# Reading a Strand-Rich Surface: A Minibinder Against a DUF3168 Protein

Let's begin with the surface the binder covers. It lies mostly on the target's strands, with a short loop at one edge, and it mixes oily patches with arginines, acids and a histidine. A binder here has to satisfy grease and charge side by side.

The target is a DUF3168 domain-containing protein from an unclassified member of the Planctomycetota, and the binder is a 75-residue minibinder. Every structure and every ranking in this talk came from computer prediction; nothing was tested at the bench.

Target sequence: MNLEQVIHQRWAASETLNALLPAEHVKTGRSFGDPLPYATLTRLKNRTVFRTNAGDALDEVTLRVNVWHDDYDAGRAITEQVKAAFDRSDFALSGGDRVVQMRRTDDSASQHDDGTWQFTIEFLLEIHLPSGT

Starting binder sequence: IRTVLIDAREDSSIRFSAEEIAEIERIGPLPRSGVLERNGKSATVPLRADIMRNEDGERALLAIVANPSDLAALQ

In the starting model, binder strand 3 met the target around F50, R51 and T52. M52 sat against F50, R51, T52 and L58, N54 touched F50, and R53 made a backbone-to-backbone hydrogen bond with R51. From strand 1, V4 reached L58 and I6 reached V100 and H128. Strand 4 placed A60 on F50 and L62 on D56 and H128. In the loops, binder R2 paired with target E126, D7 with R98, and E10 with R88. This was the first working design.

## M52F/L62I

The first variant changed two oily residues. M52 lay over F50, R51, T52 and L58, while L62 touched D56 and H128.

It ranked far worse, and the working design stayed as it was. The model gave no dependable placement, so the new contacts can't be read. Phenylalanine is bulkier and stiffer than methionine, which may have hurt the fit, but L62I could equally be to blame.

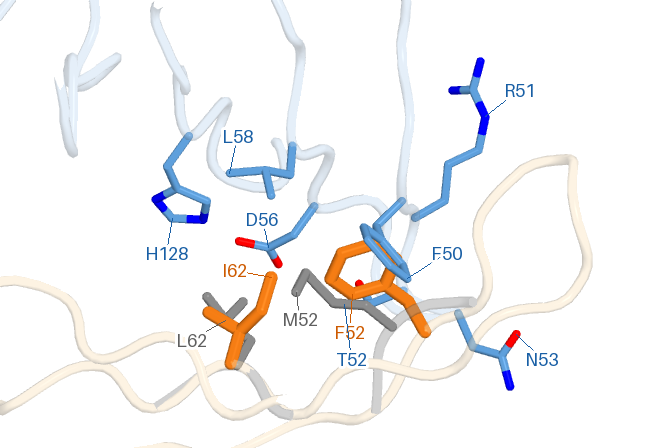
M52F and L62I laid onto the earlier pose, with old side chains gray, new ones orange, and target residues F50, R51, T52, N53, D56, L58 and H128 blue. In every panel, a dashed line is a polar contact in that particular model; only those that persist from model to model count as bonds in the text.

## I6F

Next came a single substitution on strand 1, where I6 rested against V100 and H128.

The variant scored far below the working design and was not kept. The binder's position was again too uncertain to read. Phenylalanine's larger ring probably crowded a site that had suited isoleucine.

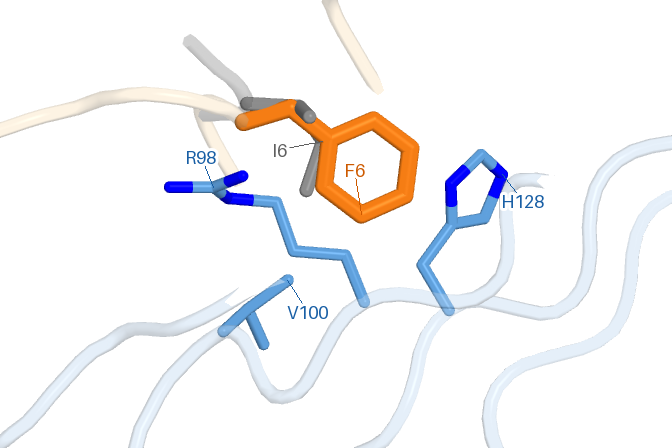
I6F laid onto the earlier pose, near target residues R98, V100 and H128.

## S42T

S42, on strand 3, had no lasting contact with the target. The substitution added one methyl group.

The variant ranked about level with the working design, which was left unchanged. T42 found no lasting contact either, so a neutral result is unsurprising.

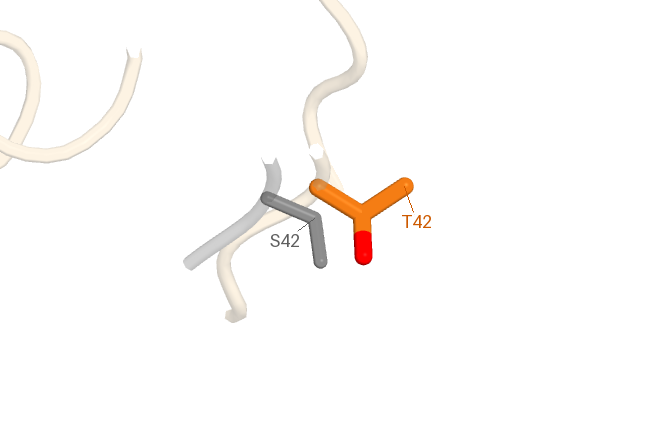
S42T, with no target residue close enough to be drawn.

## R59L/I64V

Both substitutions fell on strand 4. R59 lightly touched F50, and I64 made slight contact with D56 and H128.

Together they were predicted to destabilize the complex severely, and neither was kept. No trustworthy pose emerged. One edit removed a positive charge and the other trimmed an oily side chain; the pair doesn't tell us which mattered.

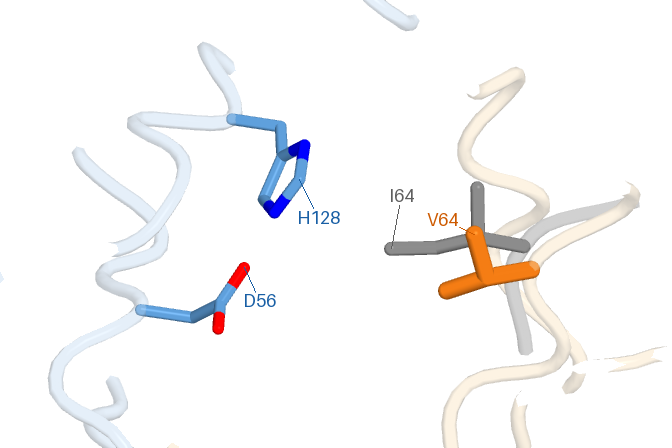
I64V laid onto the earlier pose, near target residues D56 and H128.

## I6V/D7E

This variant returned to position 6 and added its neighbor. I6 touched V100 and H128; D7 held a salt bridge with R98. Valine is slightly smaller than isoleucine, and glutamate is one carbon longer than aspartate.

The variant ranked better, and both substitutions were carried forward. V6 kept V100 and H128, while E7 merely grazed R98, its salt bridge gone. The smaller valine evidently still suited the oily contact, but the contacts don't explain the gain, and the two edits were never separated.

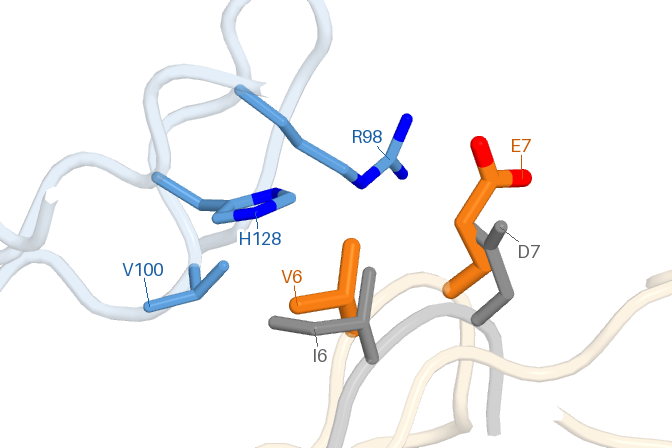
I6V and D7E, with target residues R98, V100 and H128.

## D50S/L62Q

D50 sat against T52, and L62 against D56 and H128. One substitution removed a negative charge; the other made an oily side chain polar.

The pair was expected to hurt badly, so the working design stood. The predicted placement was unreliable. Losing the oily character of L62 is a plausible cause, though D50S may have contributed.

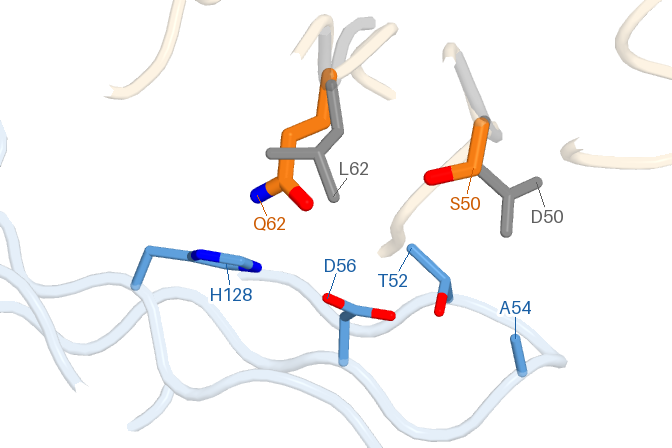
L62Q and D50S laid onto the earlier pose, near target residues T52, A54, D56 and H128.

## E10K/N54R

In the loop, E10 formed a salt bridge with target R88. On strand 3, N54 touched F50. Both substitutions brought in positive charge.

This variant ranked far below the working design and was dropped. With no firm pose, the new contacts are unknown. K10 would have faced R88 with like charge, a likely penalty, but N54R came along with it and can't be cleared.

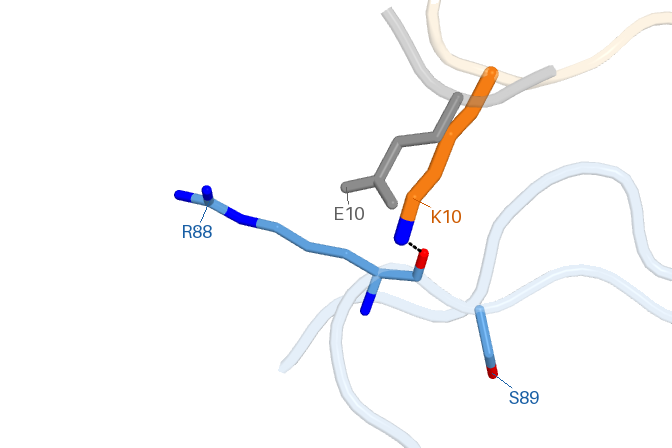
E10K, with target residues R88 and S89.

## M52Q

M52 came up again, this time alone. It still covered F50, R51, T52 and L58, and glutamine is of similar length but polar.

The model predicted a large loss of stability, and methionine stayed. The complex had no settled arrangement. Since the size is similar, the likeliest reason is polarity: glutamine suits F50 and L58 less well.

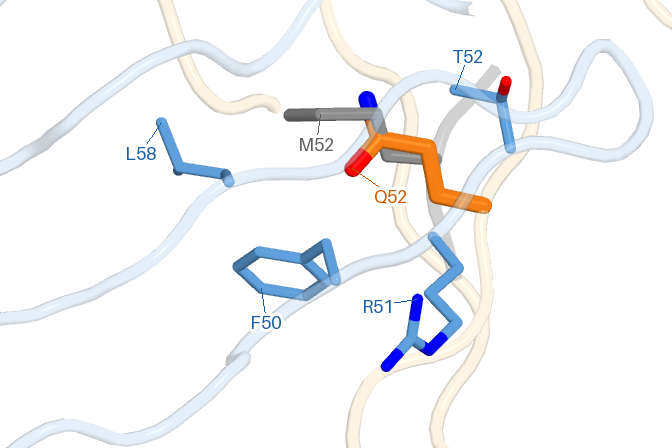
M52Q, with target residues F50, R51, T52 and L58.

## R53Y

R53's listed contact was a backbone-to-backbone hydrogen bond with R51. The substitution exchanged a flexible, charged side chain for an aromatic one.

The variant scored above the working design, and Y53 was carried forward alongside V6 and E7. The same backbone bond remained. The improvement must therefore have come from something the contacts don't show.

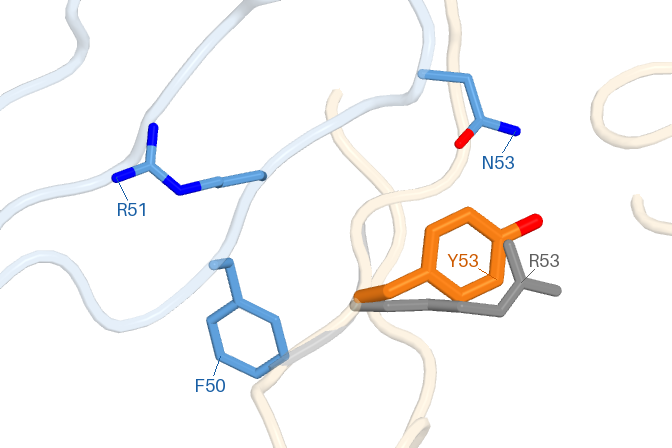
R53Y, with target residues F50, R51 and N53.

## L5Y

L5, on strand 1, made only glancing contact with V100. Tyrosine offered a larger side chain with a polar tip.

It ranked worse, so L5 remained. Y5 touched V100 no more firmly. Elsewhere, E7 gained a salt bridge with R98, while E10 lost its own with R88 and I64 came away from H128. Those losses may have outweighed the gain.

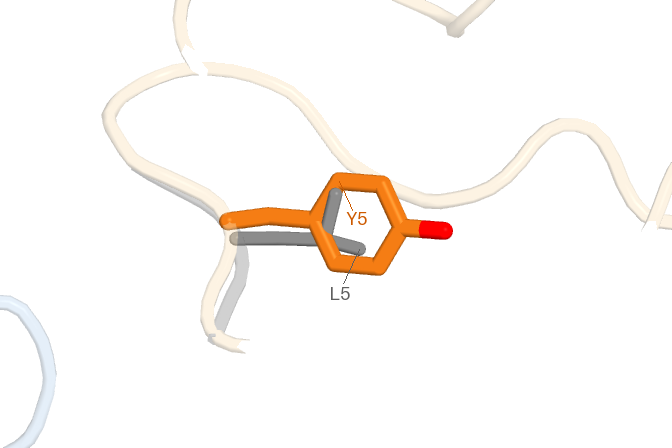
L5Y, with no target residue close enough to be drawn.

## N54M

N54 touched F50 from strand 3. Here it was changed alone, to a longer and oilier side chain.

The variant ranked far worse, and asparagine was retained. No reliable pose was available. Methionine might have been expected to like F50, but its extra length may not have fit; arginine, tried earlier in a pair, was longer too.

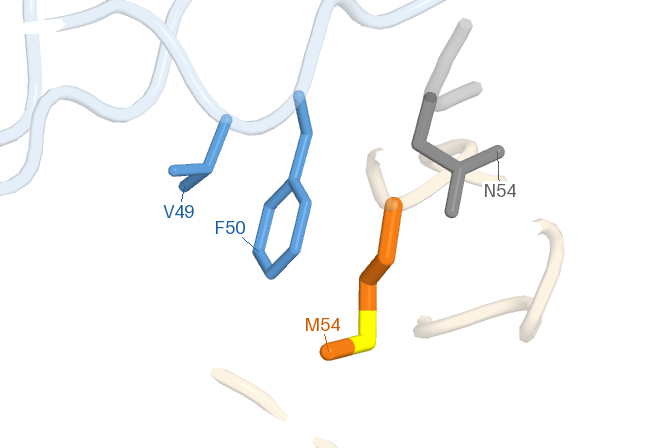
N54M, with target residues V49 and F50.

## R59W

R59 brushed F50 from strand 4. Tryptophan replaced its charge with a large aromatic surface.

This substitution alone was expected to hurt severely, and it was not adopted. The pose could not be trusted. Like R59L, it removed a positive charge, but the slight contact with F50 doesn't explain so large a drop.

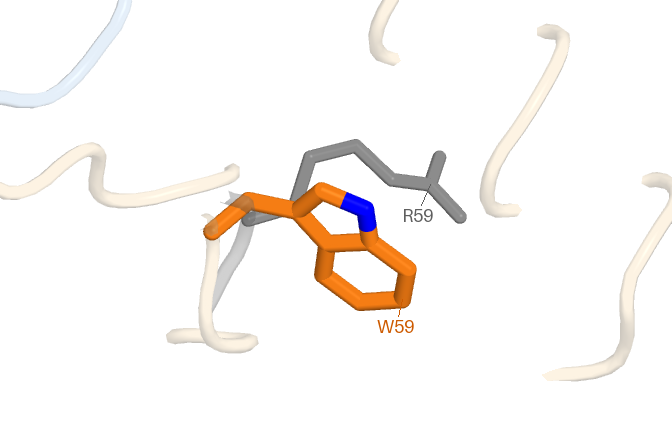
R59W, with no target residue close enough to be drawn.

## E7F

By now E7 rested against R98. The substitution gave up its negative charge for an aromatic ring.

The variant was predicted to stabilize the complex further, and F7 joined the working design. F7 kept R98, and aromatic rings can pair well with arginine. Meanwhile R2 gained contact with F50 and a salt bridge with E60, which may also have helped.

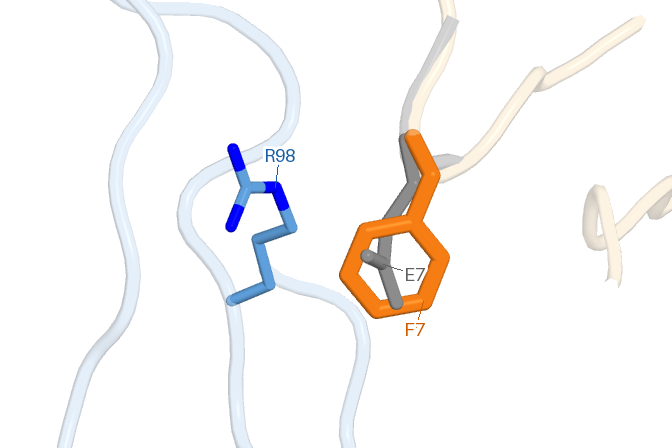
E7F, with target residue R98.

## R2L/F7W

R2 now touched F50 and formed salt bridges with E60 and E126, while F7 lay against R98. One substitution removed a charge; the other enlarged a ring.

The pair scored far below the working design, which kept R2 and F7. W7 held R98 and added V100, but L2 had no lasting contact. New salt bridges formed from R38 to D90 and R48 to D56, yet L62 lost H128 and R38 came near the like-charged R98. Losing R2's charge is the likeliest reason, though F7W was not tested alone.

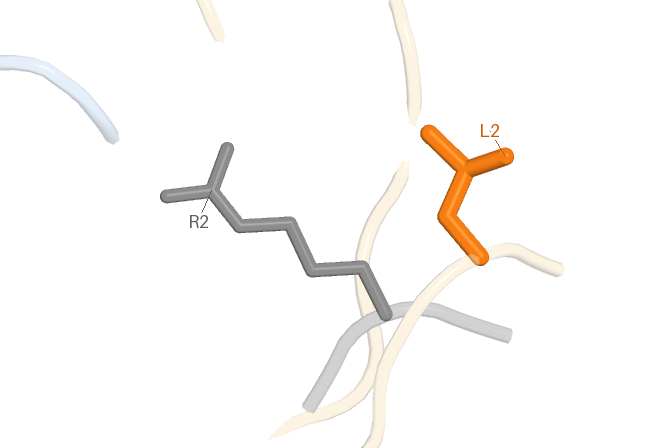
R2L, with the old binder laid onto the new pose and no target residue close enough to be drawn.

## R59Q/I64L

R59 still touched F50 lightly, and I64 now lay against H128. Glutamine kept polarity without charge; leucine kept the oil in a different shape.

The variant ranked far worse, and neither edit was kept. Its placement was too unsure to interpret. This was the third uncharged replacement at R59 to fall well short, though I64L shares the doubt.

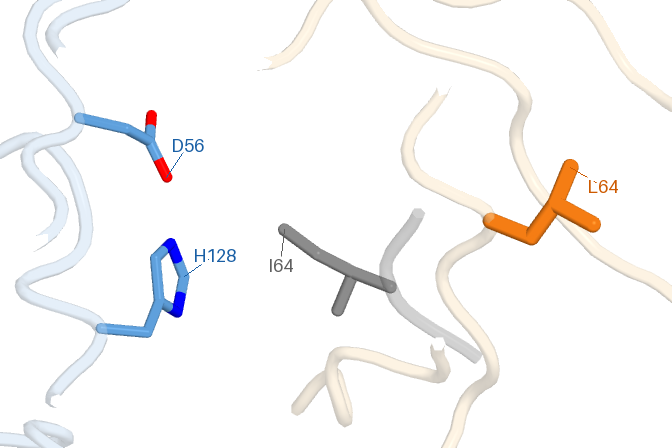
I64L laid onto the earlier pose, near target residues D56 and H128.

## I51T

I51, on strand 3, lightly touched R51 and T52. Threonine is smaller and more polar.

It ranked worse, and I51 stayed. T51 kept those light contacts and added N53, but R2 lost F50 and its salt bridge with E60. That loss may account for the drop.

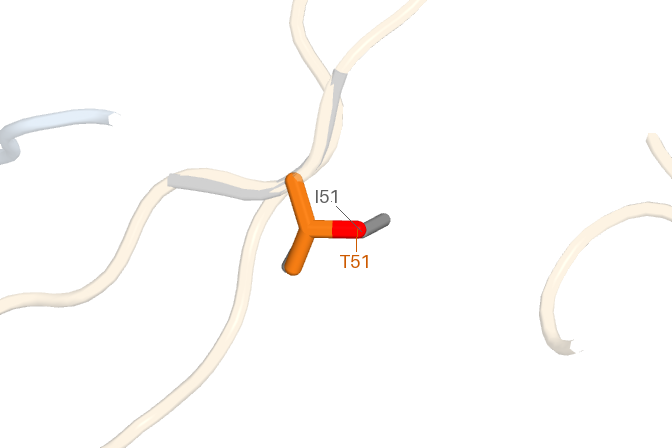
I51T, with no target residue close enough to be drawn.

## Y53I

Finally, Y53 shared its backbone hydrogen bond with R51. Isoleucine kept an oily side chain but removed the ring and hydroxyl.

The variant scored far below the working design, so Y53 remained. The backbone bond survived, while R2 again lost F50 and E60. Tyrosine's side chain seems to matter beyond that bond, perhaps through its aromatic character.

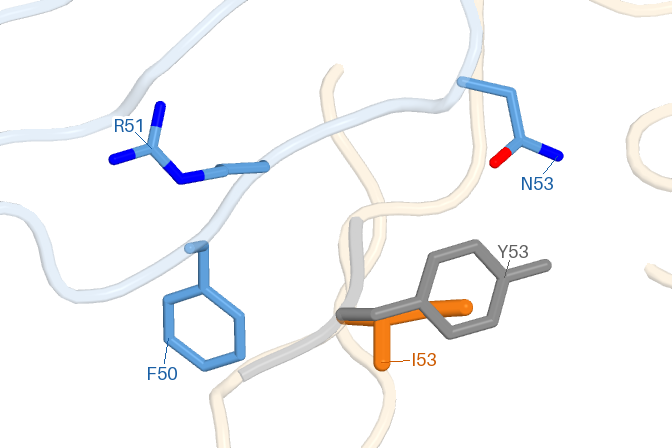
Y53I, with target residues F50, R51 and N53.

## The design that remained

The overall best was the starting binder with I6V, D7F and R53Y, position 7 having passed through glutamate on the way. It ranked far better than the start, with a confidently predicted interface.

Final binder sequence: IRTVLVFAREDSSIRFSAEEIAEIERIGPLPRSGVLERNGKSATVPLRADIMYNEDGERALLAIVANPSDLAALQ

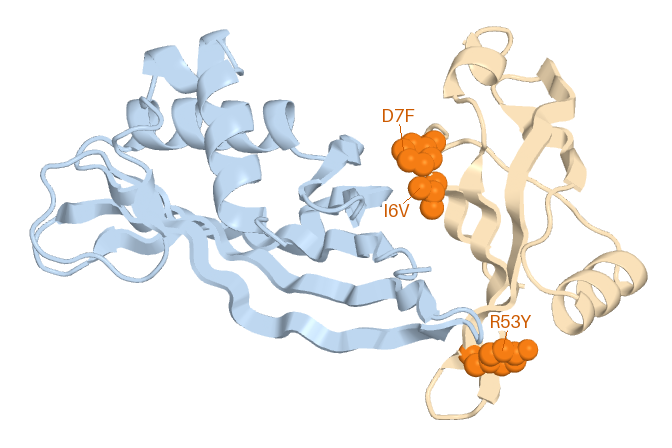
The whole final complex, target pale blue and binder pale orange, with the side chains that differ from the start as orange spheres.

## What this target wants from a binder

The predictions favor an oily, flexible methionine at 52, over target F50, T52 and L58; polar glutamine fared badly there. Position 6 favors a modest oily side chain against V100 and H128: valine and isoleucine were both workable, phenylalanine was not. L62 and I64 also seem best left alone, but their replacements were only tried in pairs.

Around the rim, charge should match the target. R2 answers E60 and E126, and E10 answers R88, though the variants that removed these charges each carried a second edit. Against R98, an aromatic phenylalanine at 7 was predicted to outdo glutamate, so an opposite charge isn't always the best partner for arginine.

On strand 3, tyrosine is favored at 53 and compact asparagine at 54, beside F50. R59 is best kept, for reasons the contacts leave open. Above all, the predictions advise against bulk at position 6, polarity at 52, longer side chains at 54, and any change that costs R2 its hold on the target.